Designing a nanobody against a Cryobacterium isomerase

The target is a peptidyl-prolyl cis-trans isomerase from Cryobacterium.

Target sequence: MTDLNSKPEIDFPEGAAPEQLEITDVVVGDGAEATAGATVDVHYLGVEFASGDEFDSSWNRGQSINFPLRSLIAGWQEGIPGMKVGGRRKLVVPPHLAYGPAGSGHRLSGQTLIFVIDLLGVS

Starting nanobody, numbered sequentially along the chain: EVQLVESGGGLVQPGGSLRLSCTTSTSLSLILFVGWYRQAPGKQRELVASINSLGRTKYADSMKGRFTISRDNARNTVFLEMNNLTTEDTAVYYCNADLALAARDESDYWGQGTQVTVSS

Predicted structure:
Amino acid sequence: MTDLNSKPEIDFPEGAAPEQLEITDVVVGDGAEATAGATVDVHYLGVEFASGDEFDSSWNRGQSINFPLRSLIAGWQEGIPGMKVGGRRKLVVPPHLAYGPAGSGHRLSGQTLIFVIDLLGVS
Amino acid sequence: EVQLVESGGGLVQPGGSLRLSCTTSTSLSLILFVGWYRQAPGKQRELVASINSLGRTKYADSMKGRFTISRDNARNTVFLEMNNLTTEDTAVYYCNADLALAARDESDYWGQGTQVTVSS
């Protein structure tokens, strides 16, 4: 059904950006579960909510990333636990859980961000 | 900790060209943006060009058509090709990197800079 071997497509979002983290399972995995504080191996795609512009993608680099959740943005720390390996999850992350409100000095500050995350491994 | 090392600066005559390099101590796949900034004496640091992890580029208006930013992921290096240089391009050029997905307080690194001097 969903092709987990290829980069997902994200439709242009409609309506207002949510004020809180939104979590949607696209595919529920059947492997190990990510817990708070885990190190995760993922493919991901990141898109700006307002413009639909892609700002980052591990797919385009041809290599997954492997990071401890504790060093990543808050939206990932809140949104990834409970995923199981083999799953695909969509997160819509408001600025306070990403790079902060407008004027905070980051190129993505003030932005609501959409991520589609494939969990490939947990350790 | 990410280390950035700039090279390729020097003295060049007006109309000349230089290629700056910024080599990172970590994989470019972990870096969301790499940018080149410059600061001339008595002026504020300004963006020259940036390139993100997808290869999308942004240039300051005054640099359009003269400067080209590119990346070589295999060498962990970002390049700035500078053409048709004028004395107004004289400055220290700095490489800057933002790490992908890193929490804001761990995302921003700078090199020590490389001097570019355009003089006849």

All structures and effects described here are a structural model's predictions, plausible but not verified by measurement.

What does changing the binder's S to Y at position 53, L to F at position 54 and R to A at position 56 do to affinity for the target?

Result: It reduces predicted affinity, so the starting nanobody remains the working design. The substitutions add aromatic bulk to the CDR2 loop and remove a positive charge, but neither version is placed reliably on the target, so contacts cannot explain the loss.

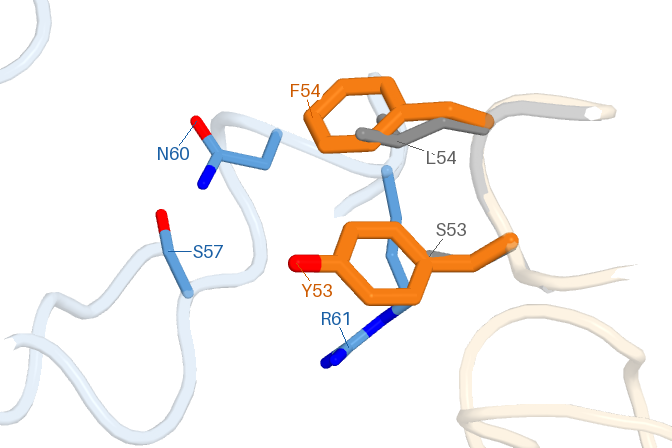
Binder L to F at position 54 and S to Y at position 53 near target S57, N60 and R61, with the old binder overlaid on the new pose (old side chains gray, new ones orange, target residues blue). Each close-up shows one of several predicted models, with close polar atoms joined by dashes; the discussion ignores those that don't recur across predictions.

Where does the mutant with S to F at position 29 stand relative to the working design?

Result: About level in predicted binding, and it is not adopted. With either a small hydroxyl or a large ring at this CDR1 position, the binding mode is uncertain.

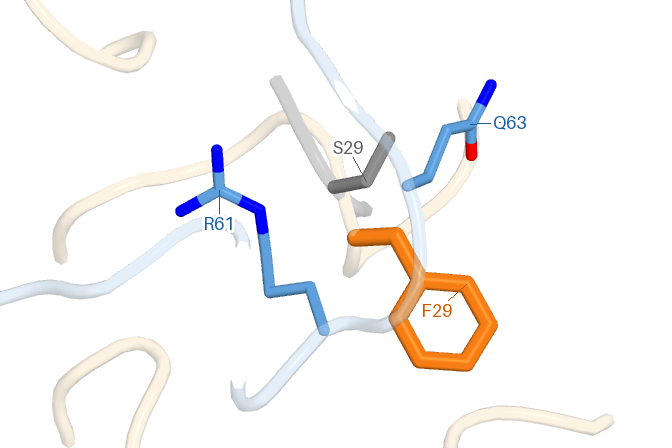
Binder S to F at position 29, with target R61 and Q63.

Would you keep or drop the mutant with F to N at position 33, R to G at position 104 and S to G at position 107?

Result: Drop it; predicted binding suffers. CDR1 loses a ring and CDR3 gains glycines, which generally loosen a loop, but there are no dependable contacts to show what matters.

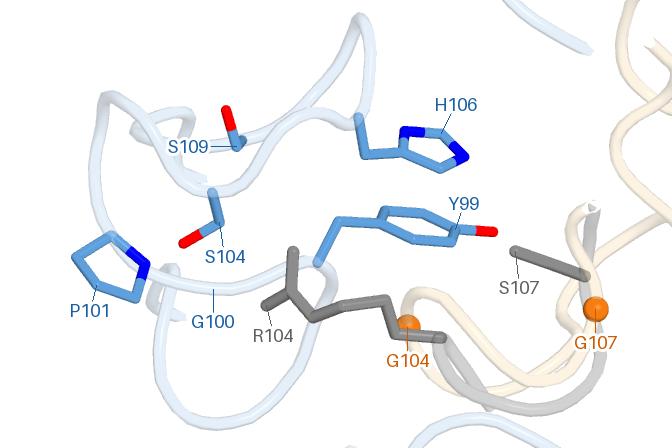
Binder R to G at position 104 and S to G at position 107, with target Y99, G100 and H106.

After S to T at position 53, N to S at position 96 and R to H at position 104, does the binder attach better?

Result: No, it is predicted to attach less well. These CDR2 and CDR3 substitutions leave its placement unresolved, and the cause of the decline is unknown.

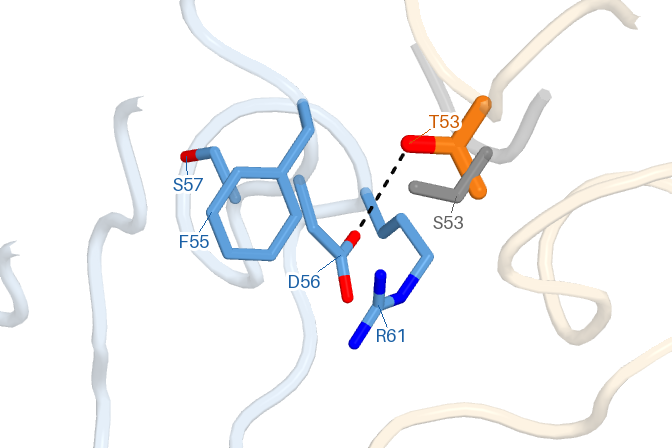
Binder S to T at position 53, with target F55, D56, S57 and R61.

Do the binder substitutions S to H at position 53, L to F at position 101 and A to V at position 102 leave binding unchanged?

Result: No, computed binding goes down. Each side chain grows, one in CDR2 and two in CDR3, yet no convincing fit emerges from which to read a reason.

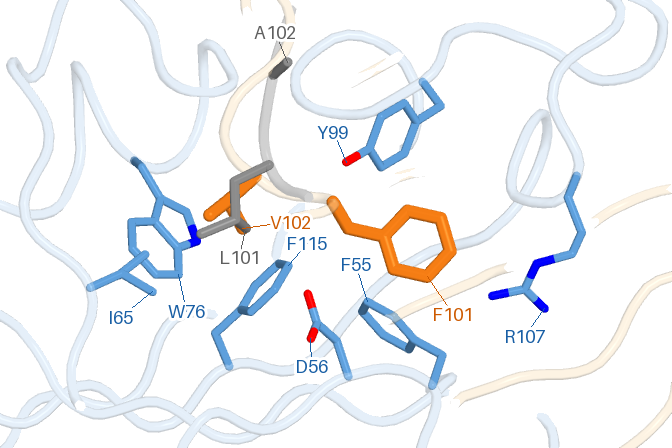
Binder L to F at position 101 and A to V at position 102, with target F55, W76, Y99 and F115.

What happens to affinity with the binder's F to Y at position 33, L to D at position 101 and A to V at position 103?

Result: Predicted affinity falls. CDR1 gains a hydroxyl, while CDR3 gains a negative charge and a branched side chain. The complex is too uncertain to blame any one of them.

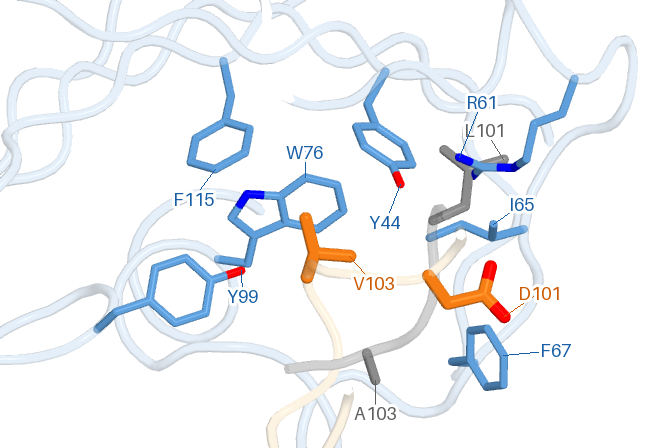
Binder L to D at position 101 and A to V at position 103 near target Y44, W76 and F115, with the old binder overlaid on the new pose.

How does the mutant with A to Q at position 102 compare with the working design?

Result: The two are roughly level in modelled binding, so the starting sequence stays. A longer, polar side chain here in CDR3 does not settle where the nanobody sits.

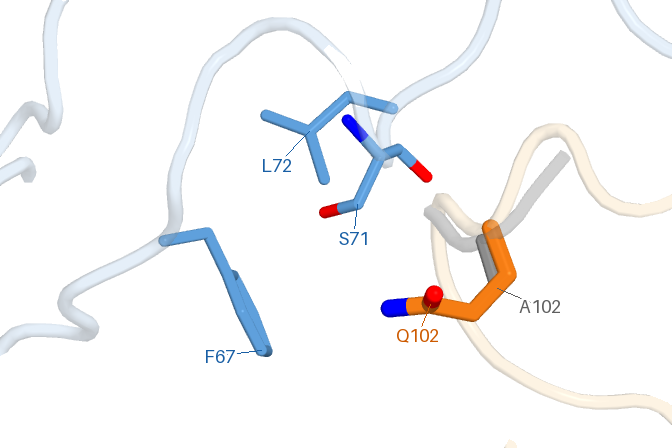
Binder A to Q at position 102, with target F67, S71 and L72.

Would you keep or drop the mutant with D to N at position 98, A to I at position 100 and A to R at position 103?

Result: Keep it; predicted binding improves, and this becomes the working design. The nanobody now has a credible position on the target, with all three CDR3 residues taking part. Binder N98 rests against target H106 and hydrogen bonds to the backbone of target R107. Binder I100 lies against target Y44 and D56. Binder R103 leans on target S71, and their backbones share a hydrogen bond.

Asparagine can donate a hydrogen bond where aspartate cannot, and isoleucine offers more nonpolar surface than alanine. Either could help, as could the arginine, but the substitutions arrive together and none can take the credit alone.

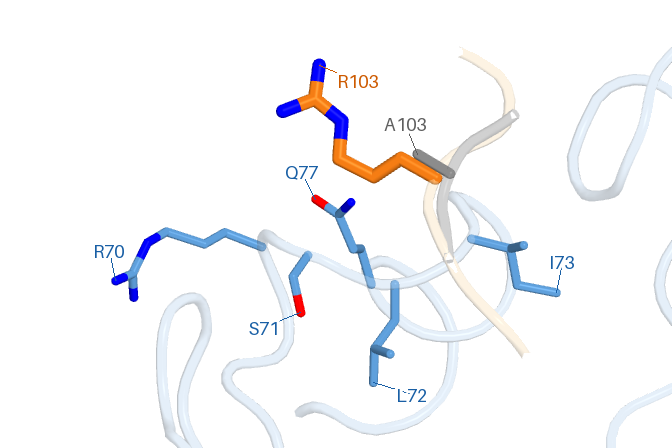
Binder A to R at position 103, with target R70, S71, L72 and I73.

Does the binder attach better after L to R at position 32?

Result: No, it is predicted to attach far less well. In CDR1, binder L32 nestles against target F55, D56 and L108, whereas the arginine mutant has no reliable placement. Although target D56 offers an opposite charge, the largely oily patch probably suits a compact hydrocarbon better than a long, charged side chain.

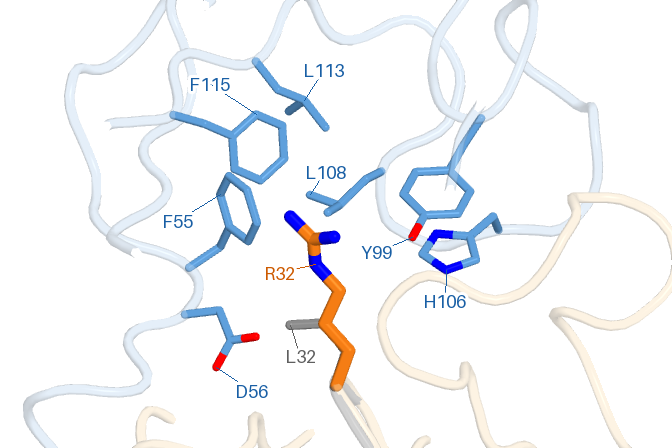
Binder L to R at position 32 near target F55, D56 and L108, with the mutant overlaid on the earlier design's pose.

Does the binder's L to Y at position 54 leave binding unchanged?

Result: No, predicted binding goes up, and Y54 joins the working design. The old CDR2 leucine touches target E54, F55, D56 and N60. The tyrosine lies along target D56, S57 and N60, hydrogen bonding to target E54 and to the backbone of target S57. A ring with a hydroxyl seems a better match for this polar stretch.

Elsewhere, binder I100 gains contact with target R61. The hydrogen bond from binder S53 to target D56 disappears, as do the salt bridge from binder R56 to target D53 and a backbone hydrogen bond between binder L101 and target Y99. A substitution can thus come out ahead while costing contacts some distance away.

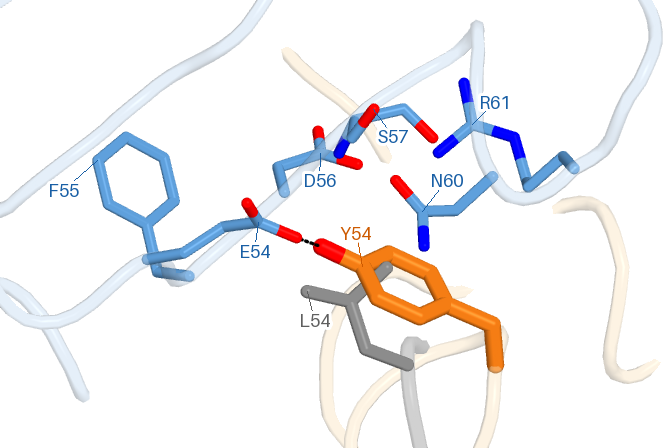
Binder L to Y at position 54, with target E54, D56, S57 and N60.

What does the binder's L to N at position 32 do to affinity?

Result: It sharply reduces predicted affinity. In the working design L32 sits against target F55 and D56, and with asparagine the binding mode becomes uncertain. Asparagine is neutral and close to leucine in size, so this result and the arginine one together suggest that nonpolar character is what counts here.

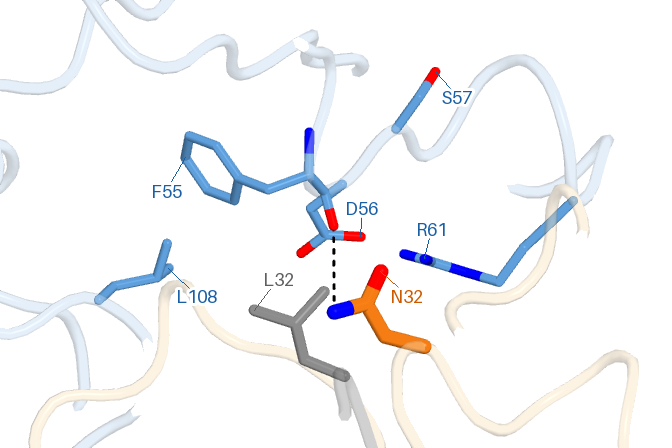
Binder L to N at position 32, with target F55, D56 and L108.

Where does the mutant with N to F at position 98, A to L at position 102 and R to Y at position 103 stand against the working design?

Result: Far behind in predicted binding. Beforehand, binder N98 hydrogen bonds to target H106 and the backbone of target R107, binder A102 only grazes target S71, L72, I73 and Y99, and binder R103 pairs backbones with target S71. Afterward, no trustworthy arrangement remains. Phenylalanine cannot replace the hydrogen bonds of an amide, which may contribute, but the other substitutions could matter as much.

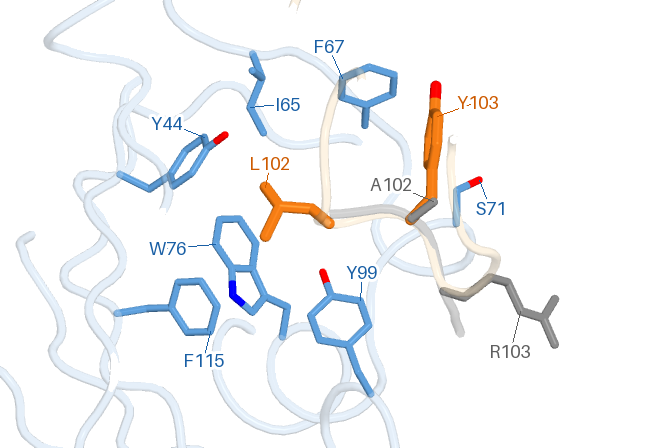
Binder A to L at position 102 and R to Y at position 103, with target F67, S71, W76 and Y99.

Would you keep or drop the mutant with L to Q at position 101?

Result: Drop it; predicted binding suffers badly. Binder L101 tucks against the aromatic rings of target Y44, W76 and F115, while its backbone hydrogen bonds to that of target I73. Glutamine alone is enough to leave the nanobody without a clear seat, probably because burying a polar amide among those rings is costly.

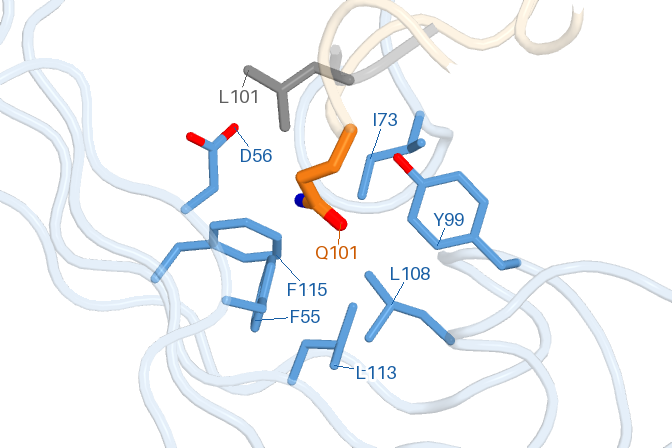
Binder L to Q at position 101, with target F55, I73, Y99 and F115.

After F to Y at position 33, Y to V at position 54 and L to I at position 101, does the binder attach better?

Result: No, its modelled attachment is much weaker. Binder F33 normally presses on target F55, R107 and L108, Y54 bonds to target E54 and S57, and L101 meets the target's aromatic cluster. The mutant cannot be placed with confidence. Two substitutions look conservative, but they come with the loss of the tyrosine at position 54, so their own cost is unknown.

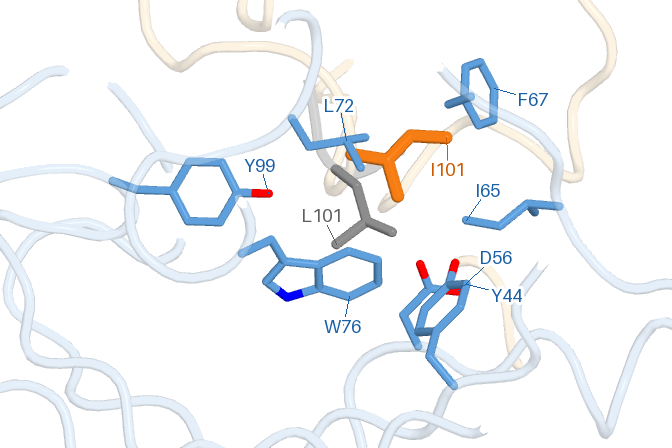
Binder L to I at position 101, with target Y44, L72, W76 and Y99.

Is binding unchanged by the binder's F to R at position 33, Y to W at position 54 and L to N at position 101?

Result: No, predicted binding drops steeply. The contacts of the same three residues again give way to an ill-defined complex. Asparagine at position 101 may repeat the trouble seen with glutamine, though the new charge at position 33 and the larger ring at position 54 may add to it.

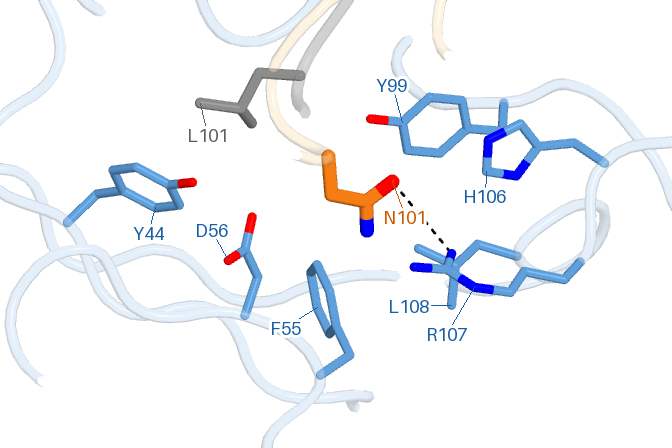
Binder L to N at position 101, with target Y44, F55, Y99 and L108.

What do the binder's F to I at position 33, S to N at position 50 and R to H at position 104 do to affinity?

Result: They greatly reduce computed affinity. In the working design, target R107 both touches binder F33 and hydrogen bonds to binder S50 in CDR2, while binder R104 lies against target Y99 and G100. The mutant finds no dependable position. Altering two partners of target R107 at once is a possible cause, although its effect cannot be separated from that of the histidine.

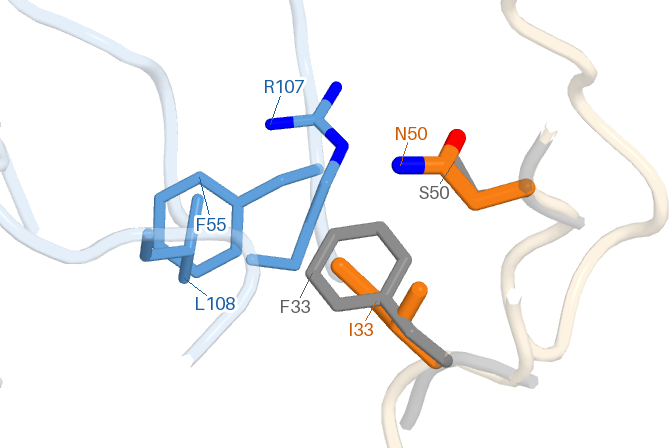
Binder F to I at position 33 and S to N at position 50 near target F55, R107 and L108, with the mutant overlaid on the earlier design's pose.

Where does the mutant with D to N at position 108 stand relative to the working design?

Result: Ahead in predicted binding, and it becomes the working design. Binder D108, in CDR3, only brushes target G105 and H106. The asparagine hydrogen bonds to the backbone of that glycine and settles against the histidine. A likely reason is that an amide can donate a hydrogen bond to a backbone carbonyl, which a carboxylate cannot. Nearby, binder R104 gains a hydrogen bond to the backbone of target H96, and binder S107 comes to rest on target Y99.

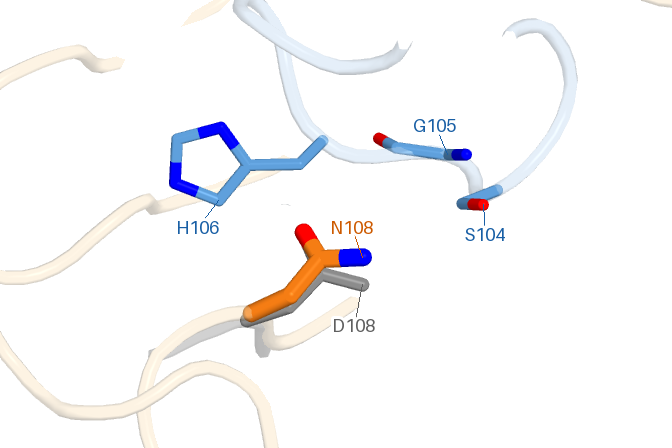
Binder D to N at position 108, with target S104, G105 and H106.

Would you keep or drop the mutant with Y to L at position 54, A to R at position 102 and S to N at position 107?

Result: Drop it; predicted binding suffers greatly. Binder L54 touches target E54 and N60 but lacks the tyrosine's hydrogen bonds. Binder R102 bonds to the backbone of target S71, which alanine scarcely reaches, and binder position 107 shifts from target Y99 to target H106.

Binder S53 switches its hydrogen bond from target R61 to D56, binder L32 regains target L108, and binder L101 recovers its backbone hydrogen bond with target Y99. However, binder F33 loses target F55 and binder R104 loses its packing against target Y99. Undoing the helpful tyrosine probably explains part of the decline, but the mixed gains and losses do not account for its size.

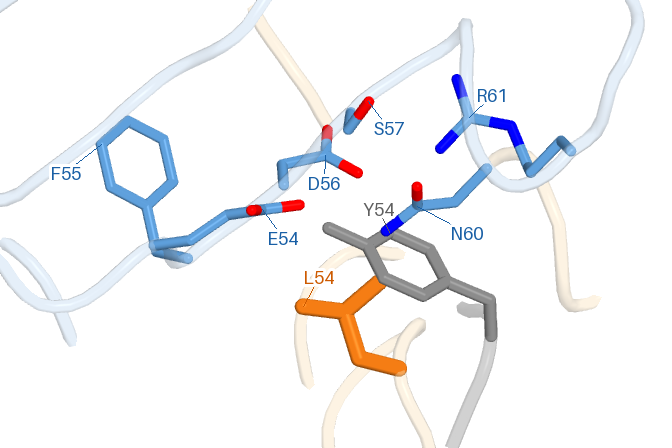
Binder Y to L at position 54, with target E54, D56, S57 and N60.

The best design overall carries L to Y at position 54, D to N at position 98, A to I at position 100, A to R at position 103 and D to N at position 108. It is predicted to bind far better than the starting nanobody, and its interface is modelled with moderate confidence.

Final sequence: EVQLVESGGGLVQPGGSLRLSCTTSTSLSLILFVGWYRQAPGKQRELVASINSYGRTKYADSMKGRFTISRDNARNTVFLEMNNLTTEDTAVYYCNANLILARRDESNYWGQGTQVTVSS

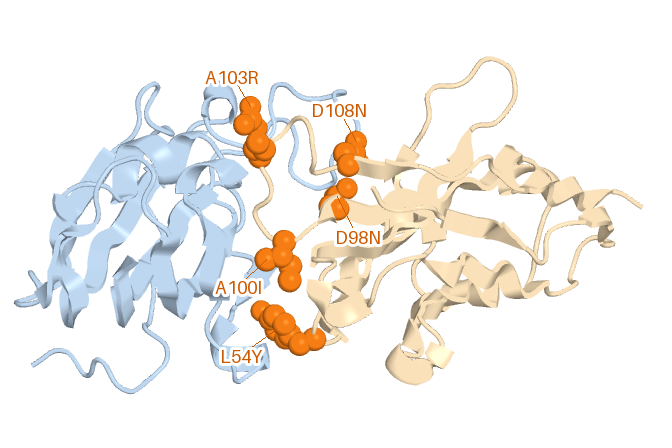
The whole final complex, with the target pale blue, the binder pale orange and the side chains that differ from the start as orange spheres.

What does this target want from a binder?

The predictions favor nonpolar anchors: binder L101 against target Y44, W76 and F115, and binder L32 against target F55 and D56. Single substitutions support both. Binder F33 covers target F55, R107 and L108, though it is only ever changed alongside other residues.

Around these anchors, they favor neutral side chains that form hydrogen bonds. Binder Y54 suits target E54 and S57, and binder N108 suits target G105 and H106. Binder N98, I100 and R103 are supported as a group, with N98 meeting target H106 and R107, and R103 meeting target S71. The target's backbone is a recurring partner, also bonding to binder N52, R56 and R104.

The predictions argue against polar or charged replacements for the binder's leucines at positions 32 and 101, against giving up its tyrosine at position 54, and against aspartate at position 108. Once the interface is established, every mutant that changes several of its residues at once is predicted to bind far worse.